The target was a protein from Agaricomycetes fungi, annotated as containing the C-terminal domain of the ribosome maturation protein SDO1/SBDS, and the sequence used may cover just that domain. The binding site was a largely helical surface, where acidic and polar side chains lay beside a small hydrophobic patch.

The target sequence was: MRVRVTMPVNDGKRLREQIVEGAEKVEGDEMGQEEWEVVMLIDPGQFRVMNELLQKECKGKGRIETMSFAATASS

The starting binder was a nanobody of 113 residues: DVQLQASGGGSVQAGGSLRLSCVASQNISDFYFMGWYRQVPGSQRERVALISPGSTIYAGSVEGRFTISRDNAKNSIYLQMNNLKPEDSAVYYCRAIGSDSYWGQGTQVTVSS

Folding the sequences together gives this model.
């Protein structure tokens, strides 16, 4: 599944290694002045893992969103 | 500072099995991701398996043959390697990934045909 993860840039610097390591492939990685954004392909089981990591480490300031979930996404 | 000690490597014939172990010097609950990586001389280190709460990921070349597991009580992760192939020969490294990341020393796996 393709996802976009966004978070404040300082949290991104701290968490980038964990976030990208859980990915099958990184398609985009942009460390902006205020916000880090990464687009990546993940195994569907990793969506929950990353959402929980963001809740734990970013205190609600991090987000993970599906971008282009294939025909099976509605299941 | 975290120390990771990998062991369990060795020589086996194709089709054989090995179980790698990696023991951490600190409570591994501090590391959200832990994994096994391998490297042959002249190539980049590749991820073999990754474990996180409620989830495991495998390289396609080892899926169905390798199983990663985690034992927080022993501060350890394991890699059960079944149906080994000569292409699996490499130095295997464990890695712990949290706010910082750490590598263990390698353990050699050699699979003869």

All structures here were computed, and every change in binding reflects how a structure prediction model scored that variant's interface, with nothing measured. Numbering runs sequentially along each chain and follows no antibody scheme.

One side of the site held the target's E17, Q18 and E21, and the other ran from D43 to E57, including the hydrophobic V49, M50 and L53. The nanobody initially met the first side mainly with CDR3 and framework residues, and the second with CDR1 and CDR2. Each variant was built on the incumbent, the best design up to that point, and compared with it.

G98L, in CDR3, ranked worse than the starting design. The glycine had hydrogen-bonded through its backbone to the target's Q18, whereas with leucine the model could not place the binder reliably. The loop may have needed glycine's flexibility or small size, so glycine stayed.

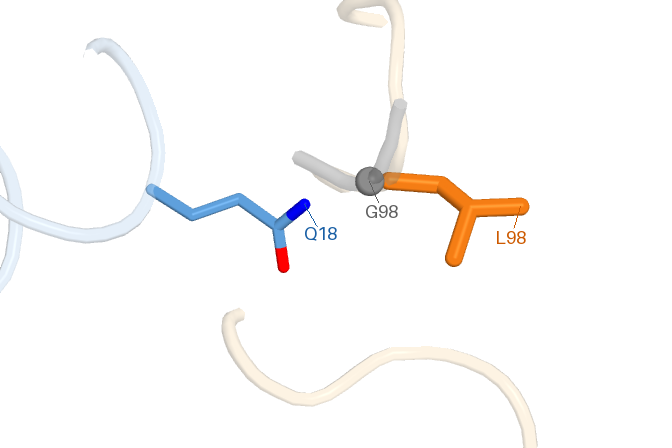
G98L is shown near the target's Q18, with the old side chain gray, the new one orange and target residues blue, as in all the close-ups. The close-ups each come from a single predicted structure, whose polar contacts are dashed; some don't hold up in repeat predictions, and the text doesn't count them.

P53Y, in CDR2, was predicted to improve binding greatly and became the incumbent. The proline had only grazed the target's V49, and the tyrosine did little more with G45 and V49. The notable gains came at the binder's Y32, which now packed against the target's E52 and E57 and hydrogen-bonded to E57. Meanwhile Y32 lost its hydrogen bond to the target's V49 backbone, and the binder's F33 and S52 lost contacts with Q18 and Q46, respectively. Replacing a rigid proline may have let the binder settle differently.

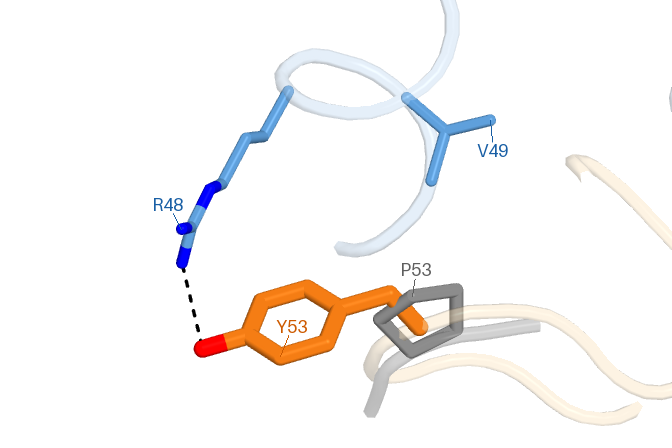
P53Y is shown with the target's R48 and V49, the old binder laid onto the new pose.

G54S, next door, ranked about level and was not kept. The glycine had skimmed the target's D43 and G45, while serine packed on G45 and hydrogen-bonded to its backbone. However, the binder's F33 lost its packing on the target's M50, and S55 its hydrogen bond to D43, so gains and losses may have cancelled.

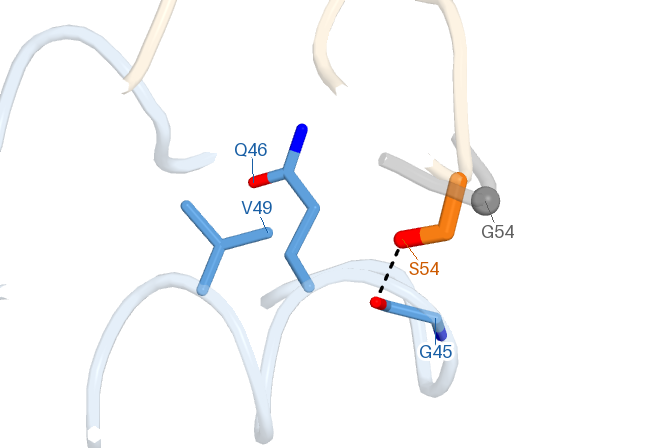
G54S is shown with the target's G45, Q46 and V49.

R95H, in CDR3, was inferior by the score. Arginine had formed salt bridges with the target's E17 and E21, but histidine scarcely reached E21. Shorter and usually uncharged, it was probably a poor partner for this acidic spot, and arginine remained.

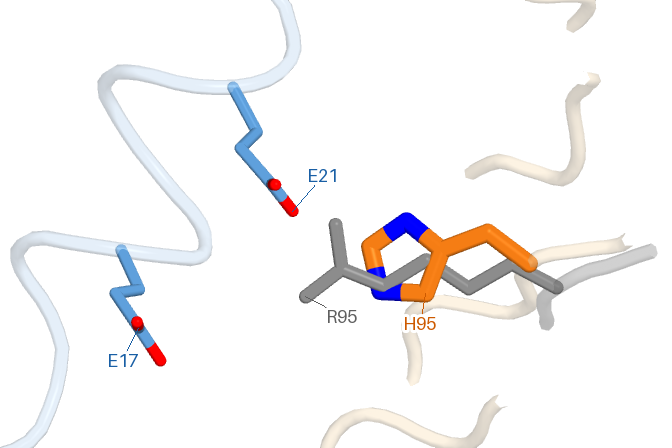
R95H is shown with the target's E17 and E21.

S101I, also in CDR3, was predicted to boost binding and was carried forward. In the incumbent the serine had no consistent contact, whereas isoleucine packed against the target's E17 and Q18. Even polar side chains have nonpolar stems, which likely gave isoleucine a surface to rest on.

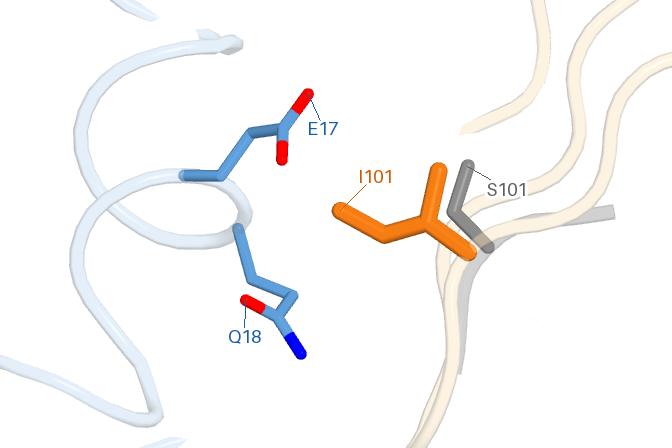
S101I is shown with the target's E17 and Q18.

With L50I, in CDR2, the design ranked lower, and leucine was retained. Leucine had lightly touched the target's E21, G22 and Q46, while isoleucine held no lasting contact. The binder's Y53 also lost a hydrogen bond that it made to the target's R48 in the incumbent, suggesting that the change in shape disturbed the surrounding loop.

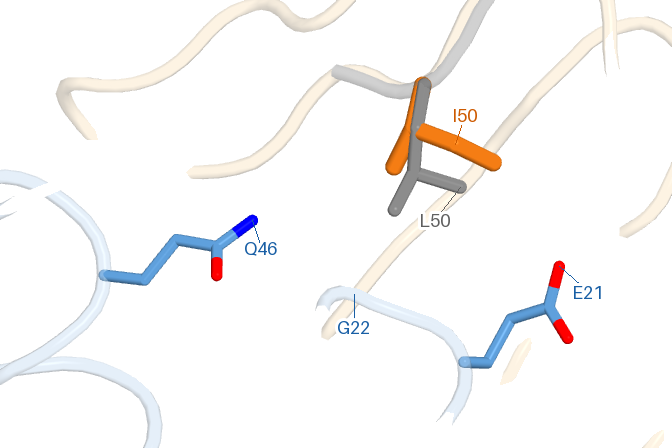
L50I is shown with the target's E21, G22 and Q46.

I97H was predicted to impair binding severely and was dropped. This CDR3 isoleucine had packed on the target's Q18 and E21, and with histidine no dependable arrangement of the complex emerged. A polar ring was presumably a poor fit where an aliphatic side chain had nestled.

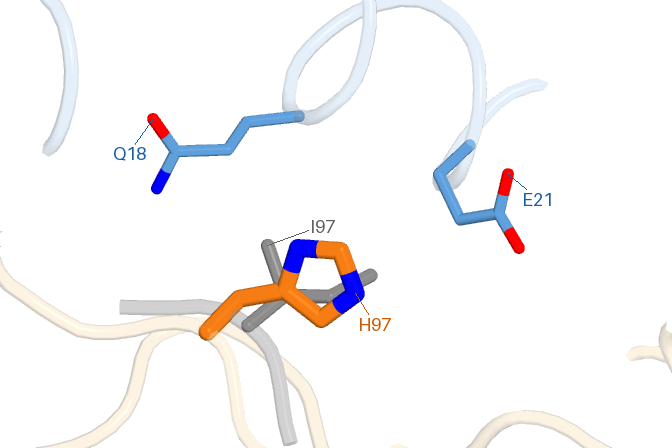
I97H is shown with the target's Q18 and E21.

Y53R left predicted binding essentially unchanged, so tyrosine stayed. The tyrosine had packed on and hydrogen-bonded to the target's R48. Arginine instead formed a salt bridge with the target's E52, while the binder's S55 lost its hydrogen bond to D43. This position apparently accepted different large side chains, each finding its own partner.

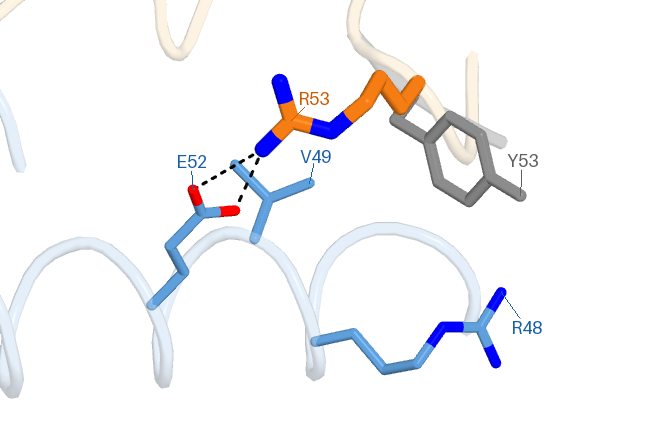
Y53R is shown with the target's R48, V49 and E52.

I97V was superior by the score and joined P53Y/S101I in the incumbent. Valine packed on the target's Q18 and E21, just as isoleucine had. The binder's F33 gained packing on E21, while Y37 lost its own and R95 gave up its salt bridge to the target's E17. The slightly smaller side chain may have fitted more comfortably, although the contacts did not clearly explain the gain.

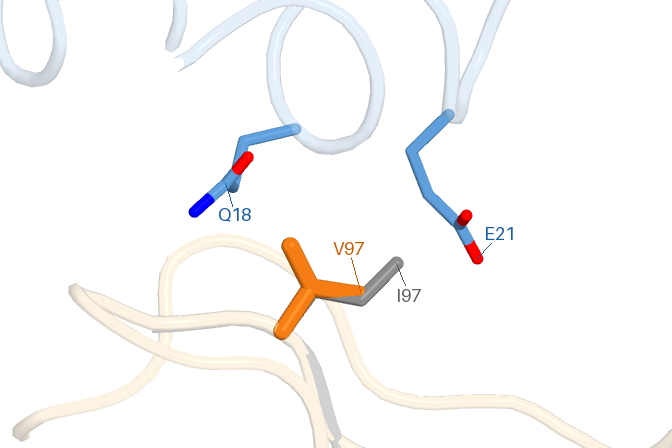
I97V is shown with the target's Q18 and E21.

S52A, in CDR2, ranked worse and was set aside. Serine had brushed the target's Q46 and V49, and alanine brushed only V49. The binder's Y53 actually gained packing on V49 and a hydrogen bond to the target's E52. The serine hydroxyl may have supported the loop, but the contacts left the decline unexplained.

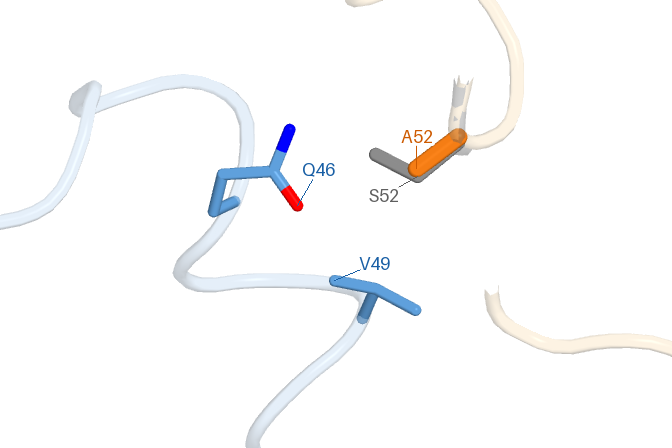
S52A is shown with the target's Q46 and V49.

S29D, in CDR1, made no appreciable difference to the ranking and was not adopted. Neither side chain kept in touch with the target, so the added charge probably lay too far away to matter.

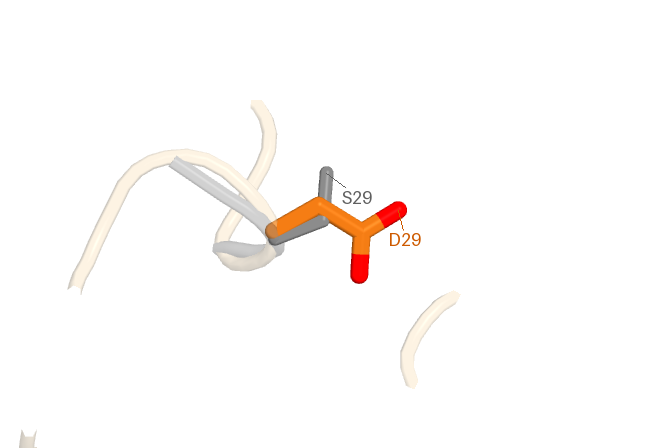
S29D is shown with no target residue close enough to be drawn.

V97S was predicted to diminish binding sharply, and valine stayed. Serine traded packing on the target's Q18 and E21 for a hydrogen bond to E21. The binder's G98 gained a backbone hydrogen bond to Q18, while F33 lost its packing on the target's Q46. Together with histidine, this suggested that position 97 needed compact nonpolar bulk, for which new hydrogen bonds were no substitute.

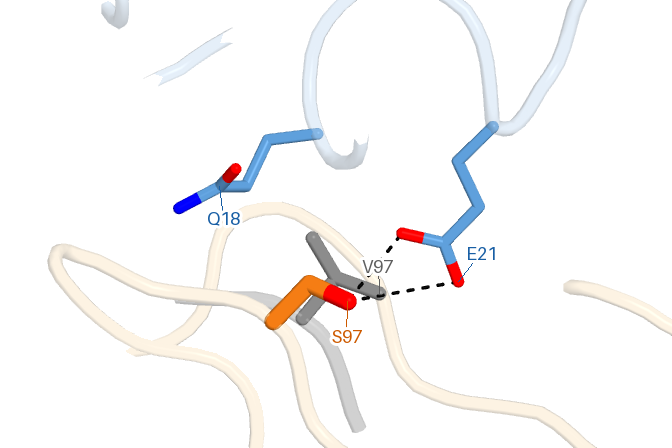
V97S is shown with the target's Q18 and E21.

D100Y, in CDR3, scored about the same as the incumbent, which stood. Aspartate and tyrosine each made only glancing contact with the target's Q18, so neither charge nor size seemed to count for much here.

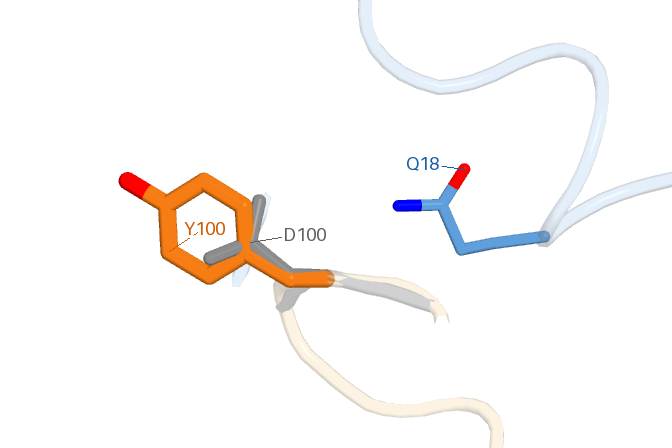
D100Y is shown with the target's Q18.

Y32D, in CDR1, ranked far lower and was discarded. The tyrosine had lain across the target's V49, E52, L53 and E57, hydrogen-bonding to E57. With aspartate, the model found no convincing way to dock the binder. The mutation probably did double harm, stripping a ring from the hydrophobic patch and bringing negative charge toward the glutamates.

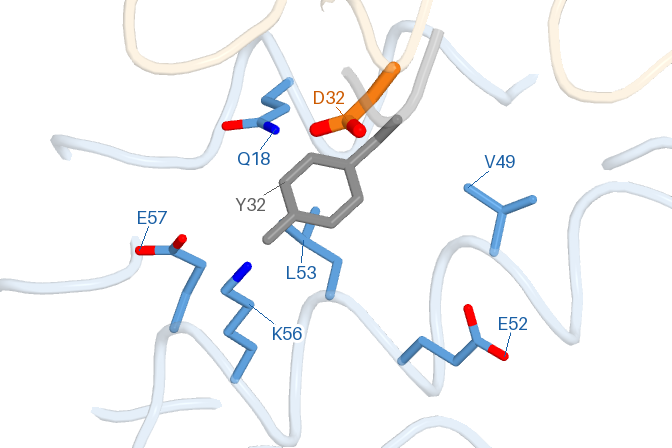
Y32D is shown with the target's Q18, V49, E52, L53, K56 and E57.

L50V was neither better nor worse by the score, and leucine remained. In this incumbent leucine packed on the target's E21, and so did valine. The binder's S52 and Y53 gained contacts, while Y32, F33 and S55 lost some, perhaps an even exchange. Valine branches near the backbone just as isoleucine does, so branching alone could not explain the earlier L50I result, which also came from a different incumbent.

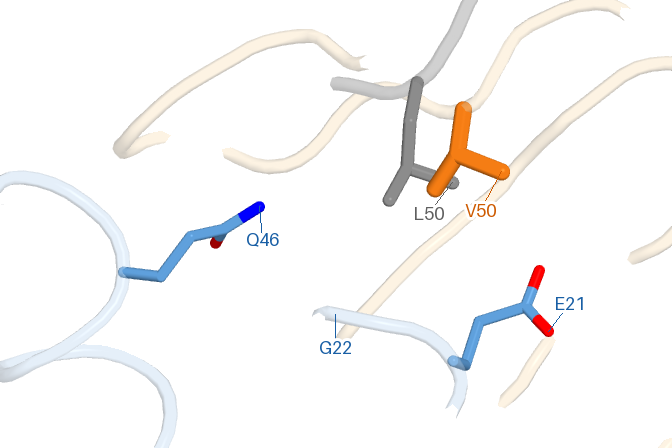
L50V is shown with the target's E21, G22 and Q46.

F33N, in CDR1, was far inferior by the score and was not kept. Phenylalanine had bridged both sides of the site, packing on the target's E21, G22, Q46, V49 and M50. Asparagine left the binder's position uncertain, plausibly because a small polar amide could not fill that space.

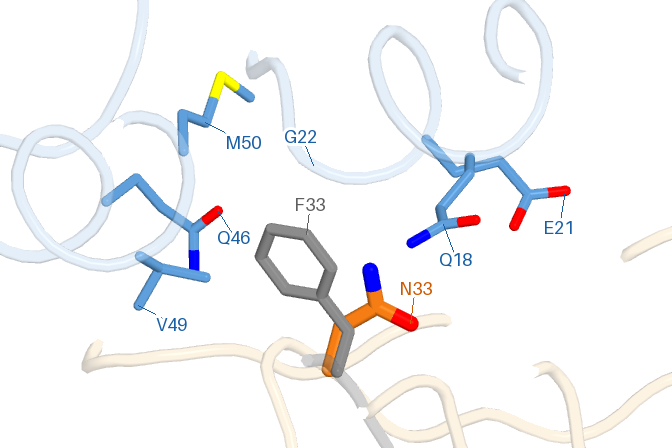
F33N is shown with the target's Q18, E21, G22, Q46, V49 and M50.

The best design overall was P53Y/I97V/S101I, which ranked far higher than the start and had a confidently predicted interface.

Its sequence was: DVQLQASGGGSVQAGGSLRLSCVASQNISDFYFMGWYRQVPGSQRERVALISYGSTIYAGSVEGRFTISRDNAKNSIYLQMNNLKPEDSAVYYCRAVGSDIYWGQGTQVTVSS

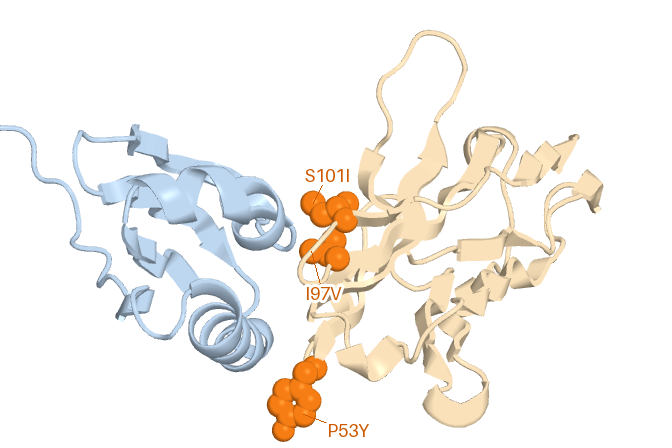
The whole final complex is shown with the target pale blue, the binder pale orange and the side chains that differ from the start as orange spheres.

So what did this target want from a binder? The predictions favored aromatic rings in CDR1, with Y32 covering the target's V49 and L53 and reaching E57, and F33 spanning from E21 to M50. Against the target's E17, Q18 and E21, they favored aliphatic packing from V97 and I101, alongside the long, positive R95. The framework's Y37 and R47 also hydrogen-bonded to the target's E21, though neither was varied. In CDR2, they favored tyrosine or arginine over proline at 53, serine at 52, and leucine or valine at 50, while binder positions 29, 54 and 100 were indifferent to the mutations tried.

The predictions argued against small polar or acidic replacements for the CDR1 rings, polar side chains at 97, histidine at 95, leucine in place of G98, alanine at 52 and isoleucine at 50. Despite the site's many charges, they favored well-fitted nonpolar packing, and an extra hydrogen bond did not by itself raise a design's rank.